The target is a DUF6093 family protein from Propionibacterium freudenreichii.

Target sequence: MAAMTPEMLHKARAAFESTLTDTVTITRPTGTHLDANKTRVTDWTPVWTGAGLVQQSSWQTAVIDKAGLAKIVTTHIAKLPVSADVKPGDRITVTDSLDPANQHTWQVGADHSQGWAVLRRMQVDPV

Starting nanobody, numbered sequentially along the chain: QVQLAESGGGLVQAGGSLRLSCAASGRGYIIVNMGWFRQAPGKERDFVAGIVVSNGKTYYADSVKGRFTITRDNYKNTLYLQMDSLKPEDTAVYYCKGRVISLDTLQRQSVWGQGTLVTVSS

Structure prediction before any mutation:
């Protein structure tokens, strides 16, 4: 496949970003403090707000719980514009969505964006 | 630039039906999602129904589930709201909303129509 021209890349970004239906806020751990119970808690600082979408991955993983029972768990991916200020360790909160089931906070894990020119893809887990 | 125009509002008796339309016009944008909101006198503007353009998924407020149906005609670029089994509490100005992305800048914006009045009499 031929390399993408700047115009082709711009159009691809527009098309991809048109599928990001939600608004998200990204918060970053920037320190800790003690709460009233003298428990150390993380300071979460907002670093970015913009378009996003958290989706269930197309594949499922089985895990064994503490009781030895197998259960199916799903992997989630946060999709974001290339301009998003996100890295592993951050949290993503869906602050506006047409789907109320999406309004959760997610813990950001691995970055799966390698080689992608039009999106950020971050593995996330429910908080 | 994108513009939204609602039509189809009016006076109807409880139990009746209305069909609202929202025509989208303009160039240089992609519509991300569209939806209907309503505002009764003295109340905040509330979500009614929405549709994601890329995959066609629809979402409804609990108060209208089973009575209202949102659809979109891709060829006419027109959003519809079929409202059945209308109740007096459905009386409101109904607004069409679009969330769009500029093809040139990739910036997003929300665009609102001017509203259409629906009055449901008992």
């Amino acid at each position: 496949m031929a390399a993408m021209t700047p115009e082709m890349l711009h159009k691809a970004r527009a098309a991809f970003e048109s599928t990001l239906t939600d608004t998200v806020t990204i918060t970053r751990p920037t320190g800790t403090h003690l709460d009233a119970n003298k428990t150390r808690v993380t300071d979460w600082t907002p670093v970015w707000t913009g378009a996003g979408l958290v989706q269930q991955s197309s594949w499922q993983t089985a895990v064994i719980d503490k009781a030895g029972l197998a259960k199916i768990v799903t992997t989630h991916i946060a999709k974001l514009p290339v301009s998003a200020d996100v890295k592993p360790g951050d949290r993503i909160t869906v602050t506006d969505s047409l789907d109320p089931a999406n309004q959760h906070t997610w813990q950001v894990g691995a970055d799966h964006s390698q080689g992608w020119a039009v999106l950020r893809r971050m593995q996330v887990d429910p908080v | 630039q994108v513009q939204l125009a609602e039509s189809g509002g009016g006076l109807v008796q409880a139990g009746g039906s209305l069909r609202l339309s929202c025509a989208a016009s303009g160039r240089g944008y992609i519509i991300v999602n569209m939806g209907w909101f309503r505002q009764a006198p003295g109340k905040e503007r509330d979500f009614v129904a929405g549709i994601v353009v890329s995959n066609g998924k629809t979402y409804y407020a609990d108060s209208v589930k089973g009575r209202f149906t949102i659809t979109r005609d891709n060829y006419k670029n027109t959003l519809y709201l079929q409202m059945d089994s209308l109740k007096p509490e459905d009386t409101a100005v109904y607004y069409c909303k679009g969330r769009v992305i500029s093809l040139d800048t990739l910036q997003r914006q929300s665009v609102w129509g001017q509203g259409t009045l629906v009055t449901v009499s008992s």

All structures and binding effects described here come from computation, not measurement.

## Step 1: Y59D

The binder's Y59, in CDR2, rests against target loop residues L98 and D99. After Y59D, does the binder bind more or less avidly?

Prediction: Far less avidly, it seems. No reliable bound structure emerges. Aspartate probably suits neither neighbour, putting negative charge beside an acid and a hydrophobic leucine. The starting design remains the parent sequence.

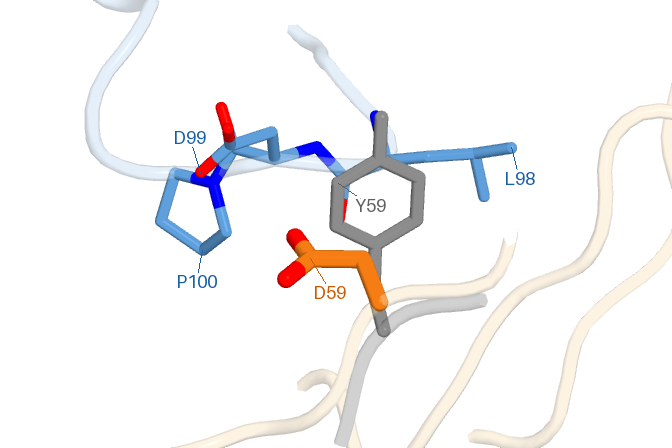
Y59D beside target L98, D99 and P100, with the old side chain gray, the new one orange and the target's residues blue. In every panel, a dashed line is a polar contact in that particular model; the text follows the consensus of the predictions, so the two can differ.

## Step 2: R108H

In CDR3, R108 hydrogen-bonds to the backbone of target E17 and L20 and lies against L20 and A51. With R108H, would you call the result a stronger or weaker binder?

Prediction: Stronger. H108 hydrogen-bonds to target E17 and touches E17 and A51. The binder's I30 leaves target S18, but its N33 and R99 gain hydrogen bonds to the target's T21 backbone and T23, respectively, and its K97 forms a salt bridge with target D96. The shorter side chain may let the binder settle more favorably. R108H joins the parent sequence.

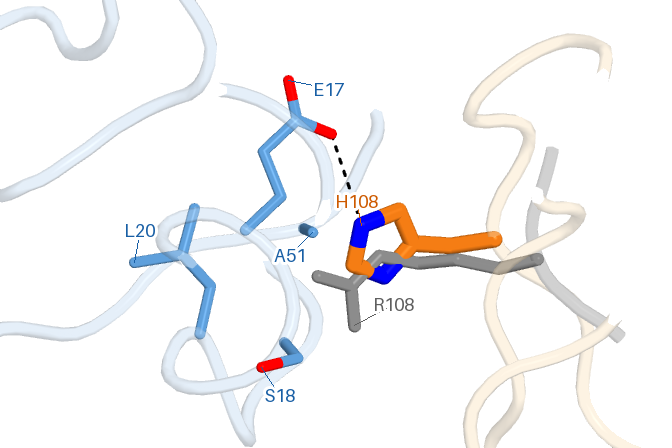
R108H among target E17, S18, L20 and A51.

## Step 3: Y59W

The binder's Y59 still meets target L98 and D99. Would Y59W make the binder better?

Prediction: Probably not; it looks worse. Tryptophan touches the same two residues, so the contacts do not explain the loss, though its double ring may be too bulky here. Tyrosine stays.

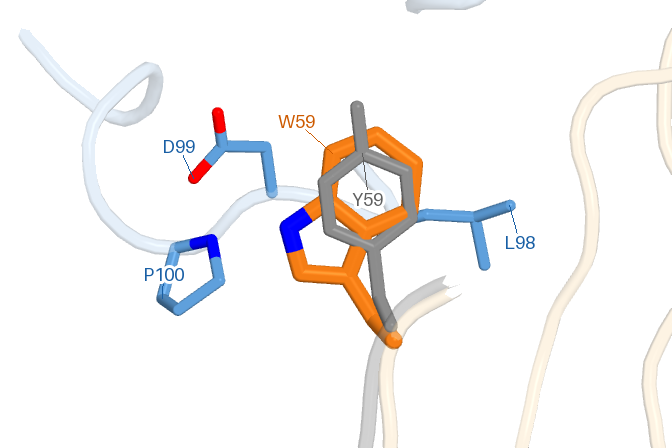
Y59W beside target L98, D99 and P100.

## Step 4: K97F/I101F

In CDR3, K97 pairs with target D96, and I101 leans on target E17. Can you say whether after K97F/I101F the binder attaches better than before?

Prediction: No, it attaches much less well. The model cannot place it with confidence. Phenylalanine cannot form the salt bridge at 97 and may crowd the target helix at 101, but either substitution could be responsible. Neither is kept.

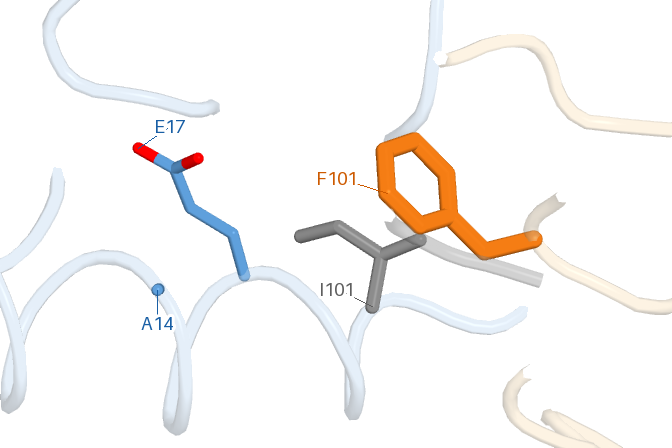
I101F near target A14 and E17.

## Step 5: L106A

The binder's L106, in CDR3, lies across target helix residues H10, R13 and A14. After L106A, is binding more or less avid?

Prediction: Less avid, it seems. Alanine reaches only R13. The binder's I101 picks up target A14, but its L103 loses a backbone hydrogen bond to target H10. A methyl group is probably too small to cover this surface and steady the loop. Leucine stays.

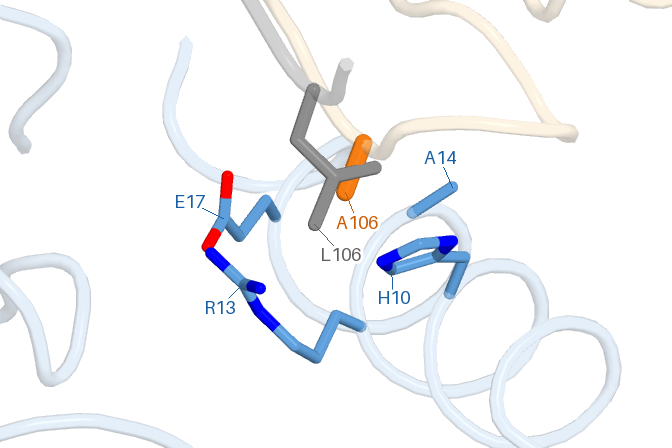
L106A facing target H10, R13, A14 and E17.

## Step 6: D104E/L106H

The binder's D104 hydrogen-bonds through its backbone to target H10, while L106 covers H10, R13 and A14. Would D104E/L106H give a stronger or weaker binder?

Prediction: Weaker. E104 keeps the backbone bond. H106 retains leucine's contacts and adds hydrogen bonds to target E17 and the H10 backbone. The binder's I30 regains target S18, but its H108 loses E17. The two histidines may compete for that glutamate, although D104E could also contribute. The parent sequence is unchanged.

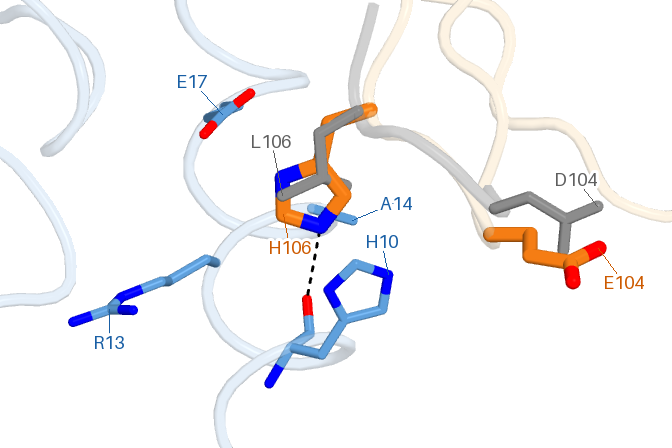
D104E/L106H along target H10, R13, A14 and E17.

## Step 7: Y59P/D104E

The binder's Y59 contacts target L98 and D99, and the backbone of its D104 bonds to target H10. Would Y59P/D104E improve the binder?

Prediction: Probably not; it looks unchanged. P59 touches only D99, and E104 preserves the backbone bond. New contacts from binder F47 to target P100 and binder I30 to target S18 may compensate. An aromatic ring at 59 appears dispensable in this combination. The pair is not adopted.

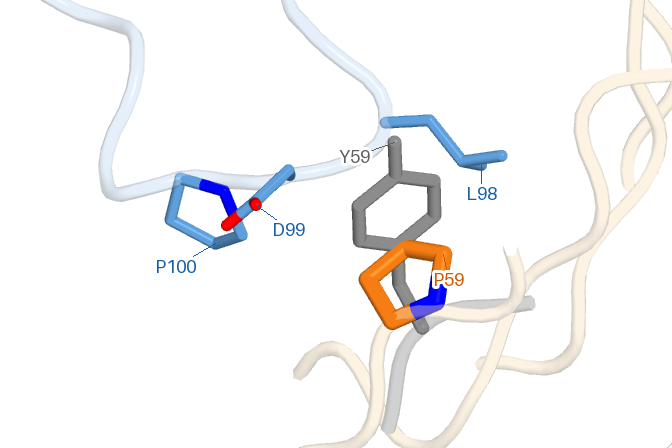
Y59P beside target L98, D99 and P100.

## Step 8: I30V/Y59W

In CDR1, I30 touches target A14, while Y59 in CDR2 meets target L98 and D99. After I30V/Y59W, does the binder attach better than before?

Prediction: No, it attaches far less well. No dependable binding arrangement is found. Y59W alone gives a smaller predicted loss, so shortening residue 30 probably adds to it, perhaps by loosening the contact with the helix. Both are discarded.

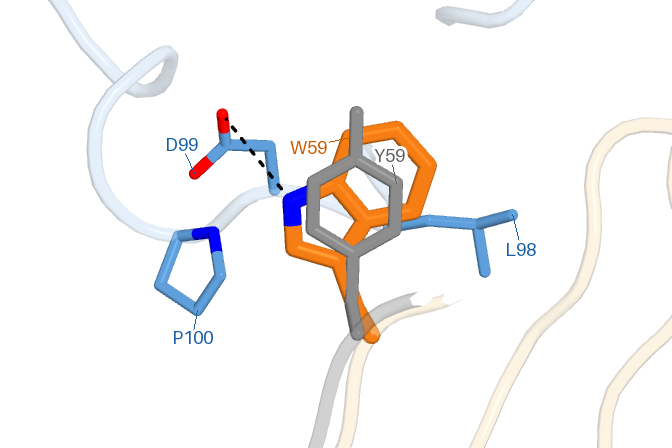
Y59W next to target L98, D99 and P100.

## Step 9: H108Q

The binder's H108 hydrogen-bonds to target E17 and rests on E17 and A51. After H108Q, does the binder bind more or less avidly?

Prediction: Apparently neither; binding looks unchanged. Glutamine keeps A51 and bonds to the backbone of target E17 and L20, while the binder's I30 regains target S18. Arginine makes those backbone bonds too, so the site may simply prefer a shorter, neutral hydrogen-bond donor. Histidine stays.

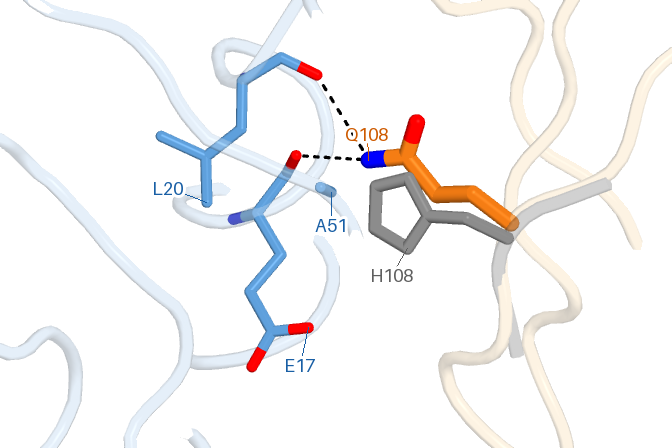
H108Q among target E17, L20 and A51.

## Step 10: L103G/L106I

In CDR3, the backbone of L103 bonds to target H10, and L106 sits on H10, R13 and A14. With L103G/L106I, would you expect a stronger or weaker binder?

Prediction: Weaker. G103 keeps the bond, and I106 adds target E17 to leucine's contacts, so no lost contact accounts for the result. Glycine may make the loop too flexible, or isoleucine's branching may fit poorly. Both leucines remain.

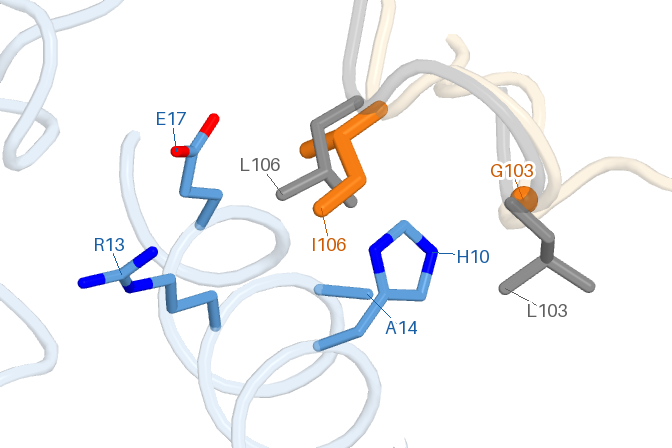
L103G/L106I along target H10, R13, A14 and E17.

## Step 11: S54H/I101W

The binder's S54, in CDR2, grazes target T19, and its I101 rests against target E17. Would S54H/I101W make the binder better?

Prediction: Probably not; it looks much worse. The binder's placement becomes uncertain. As in step 4, a large ring at 101 may crowd the helix, but both times another substitution accompanies it. The parent sequence stands.

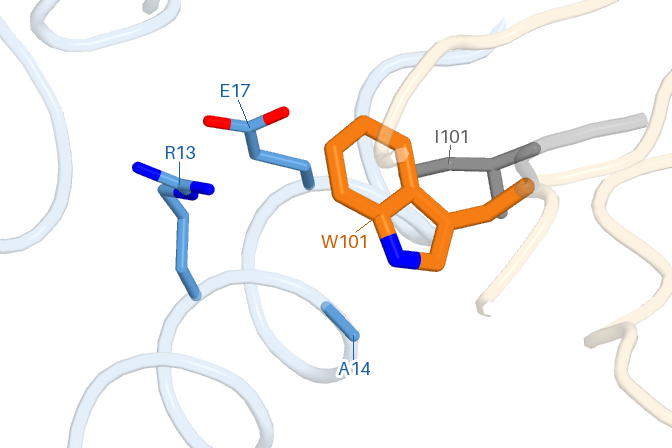
I101W near target R13, A14 and E17.

## Step 12: V32I/S54P

In CDR1, V32 nestles against target S18 and T21, while the binder's S54 brushes target T19. Can you say whether V32I/S54P helps the binder attach?

Prediction: No, it attaches less well. I32 keeps both contacts, P54 skims target S18, and the binder's I30 regains S18. These contacts leave the loss unexplained; extra bulk at 32 or a proline-constrained CDR2 could be the cause. Neither is carried forward.

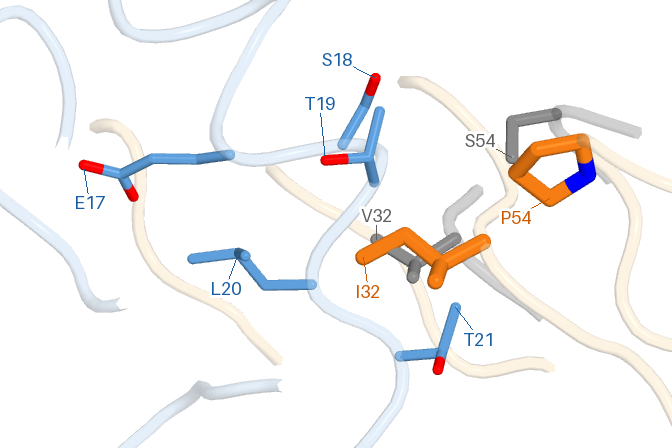
V32I/S54P by target residues E17 through T21.

## Step 13: I30R/S110H

The binder's I30 touches target A14, and S110, in CDR3, has no lasting target contact. After I30R/S110H, is binding more or less avid?

Prediction: More avid, it seems. R30 lies along target A15 and S18, and H110 lightly touches target T23 and D96. The binder's H108 shifts to target L20 and the E17 backbone. Arginine's long side chain may follow the helix while leaving its charge in water, though either substitution could supply the gain. Both enter the parent sequence.

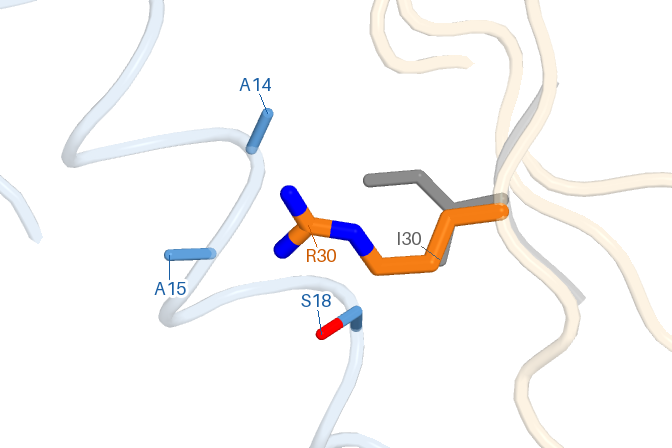
I30R against target A14, A15 and S18.

## Step 14: R99S/L106I

In CDR3, R99 lies on target T21 and D22, hydrogen-bonds to T23 and the T21 backbone, and forms a salt bridge with D96. The binder's L106 covers target H10, R13 and A14. Would R99S/L106I give a stronger or weaker binder?

Prediction: Much weaker. S99 makes no steady contact, I106 again extends to target E17, and the binder's H108 loses target L20 and the E17 backbone. Serine lacks arginine's reach and charge, which is probably the main cost, although L106I may contribute. Neither is retained.

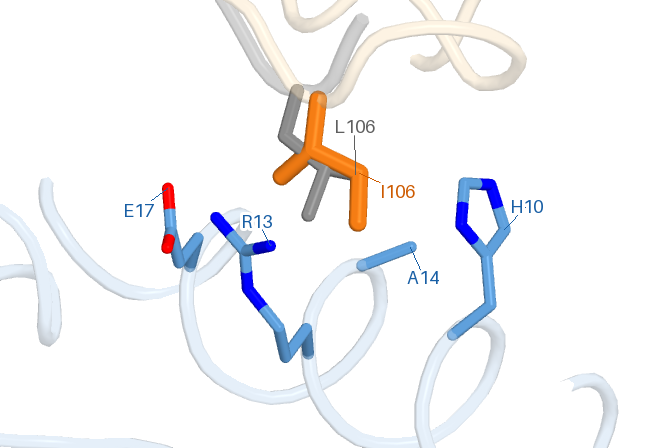
L106I facing target H10, R13, A14 and E17.

## Step 15: N33S/Q109Y

In CDR1, N33 hydrogen-bonds to the target's T21 backbone and touches target L98. Q109, in CDR3, has no consistent target contact. Would N33S/Q109Y make the binder better?

Prediction: Probably, yes. S33 only grazes L98, and Y109 makes no steady contact either. The binder's H108 trades target L20 and the E17 backbone for its earlier hold on E17. The contacts offer no clear explanation, and an indirect effect on loop shape is possible. Both join the parent sequence.

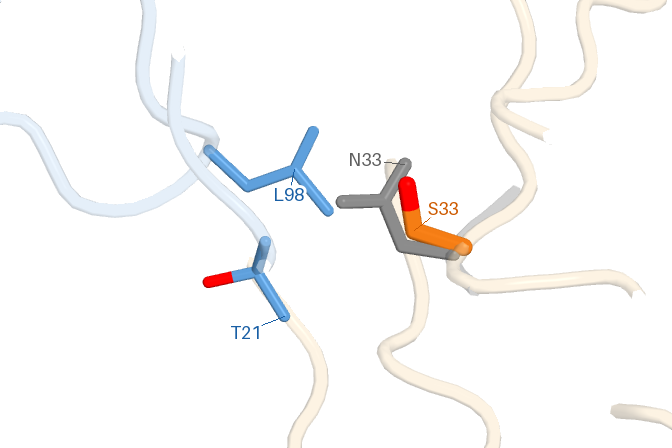
N33S near target T21 and L98.

## Step 16: S33T/Y59F

The binder's S33 skims target L98, and its Y59 meets L98 and D99. After S33T/Y59F, does the binder attach better than before?

Prediction: No, about as before. T33 contacts target T21 and L98, F59 keeps tyrosine's partners, and the binder's H108 returns to target L20 and the E17 backbone. Tyrosine's hydroxyl seems to matter little, unless the two substitutions offset each other. The parent sequence stays.

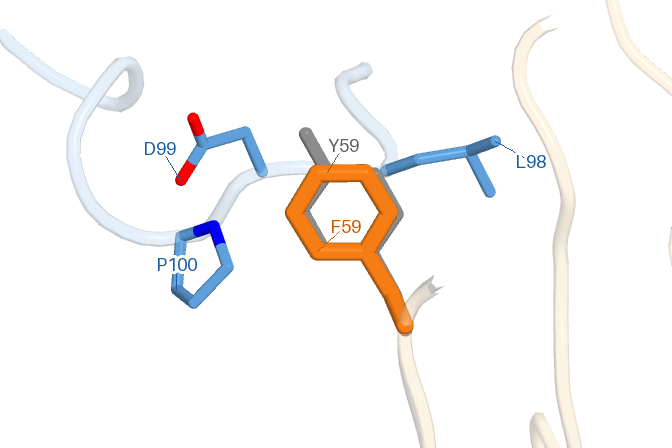
Y59F beside target L98, D99 and P100.

## The resulting design

The best design, from step 15, carries I30R/N33S/R108H/Q109Y/S110H. It is predicted to bind far better than the starting nanobody, with moderate confidence in the modelled interface.

Final sequence: QVQLAESGGGLVQAGGSLRLSCAASGRGYRIVSMGWFRQAPGKERDFVAGIVVSNGKTYYADSVKGRFTITRDNYKNTLYLQMDSLKPEDTAVYYCKGRVISLDTLQHYHVWGQGTLVTVSS

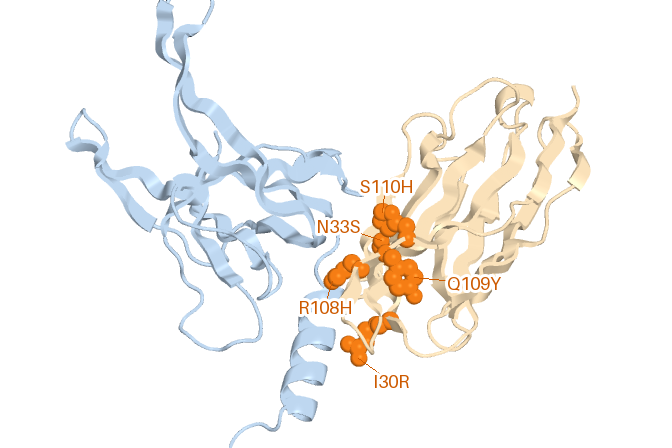
The final complex, with the target pale blue, the binder pale orange and side chains that differ from the start as orange spheres.

## What the target wants

Along the target helix from H10 to S18, the predictions favor leucine at binder position 106, backbone hydrogen bonds from 103 and 104 to H10, and isoleucine at 101. At binder position 108, facing target E17 and A51, they favor a medium-sized hydrogen-bond donor, histidine or glutamine, over arginine.

Around target T21, T23 and D96, they favor a long, positive side chain at binder position 99, with valines at 32 and 52 against T21. Target L98 is covered by binder F47 and Y59, and phenylalanine or proline at 59 appears tolerable in the combinations tried. The binder's R30 with H110, and S33 with Y109, are favored as pairs.

The predictions argue against aspartate or tryptophan at binder position 59 and alanine at 106. Less certainly, because they come with other substitutions, they also disfavor large rings at 101, serine at 99, and the loss of lysine at 97.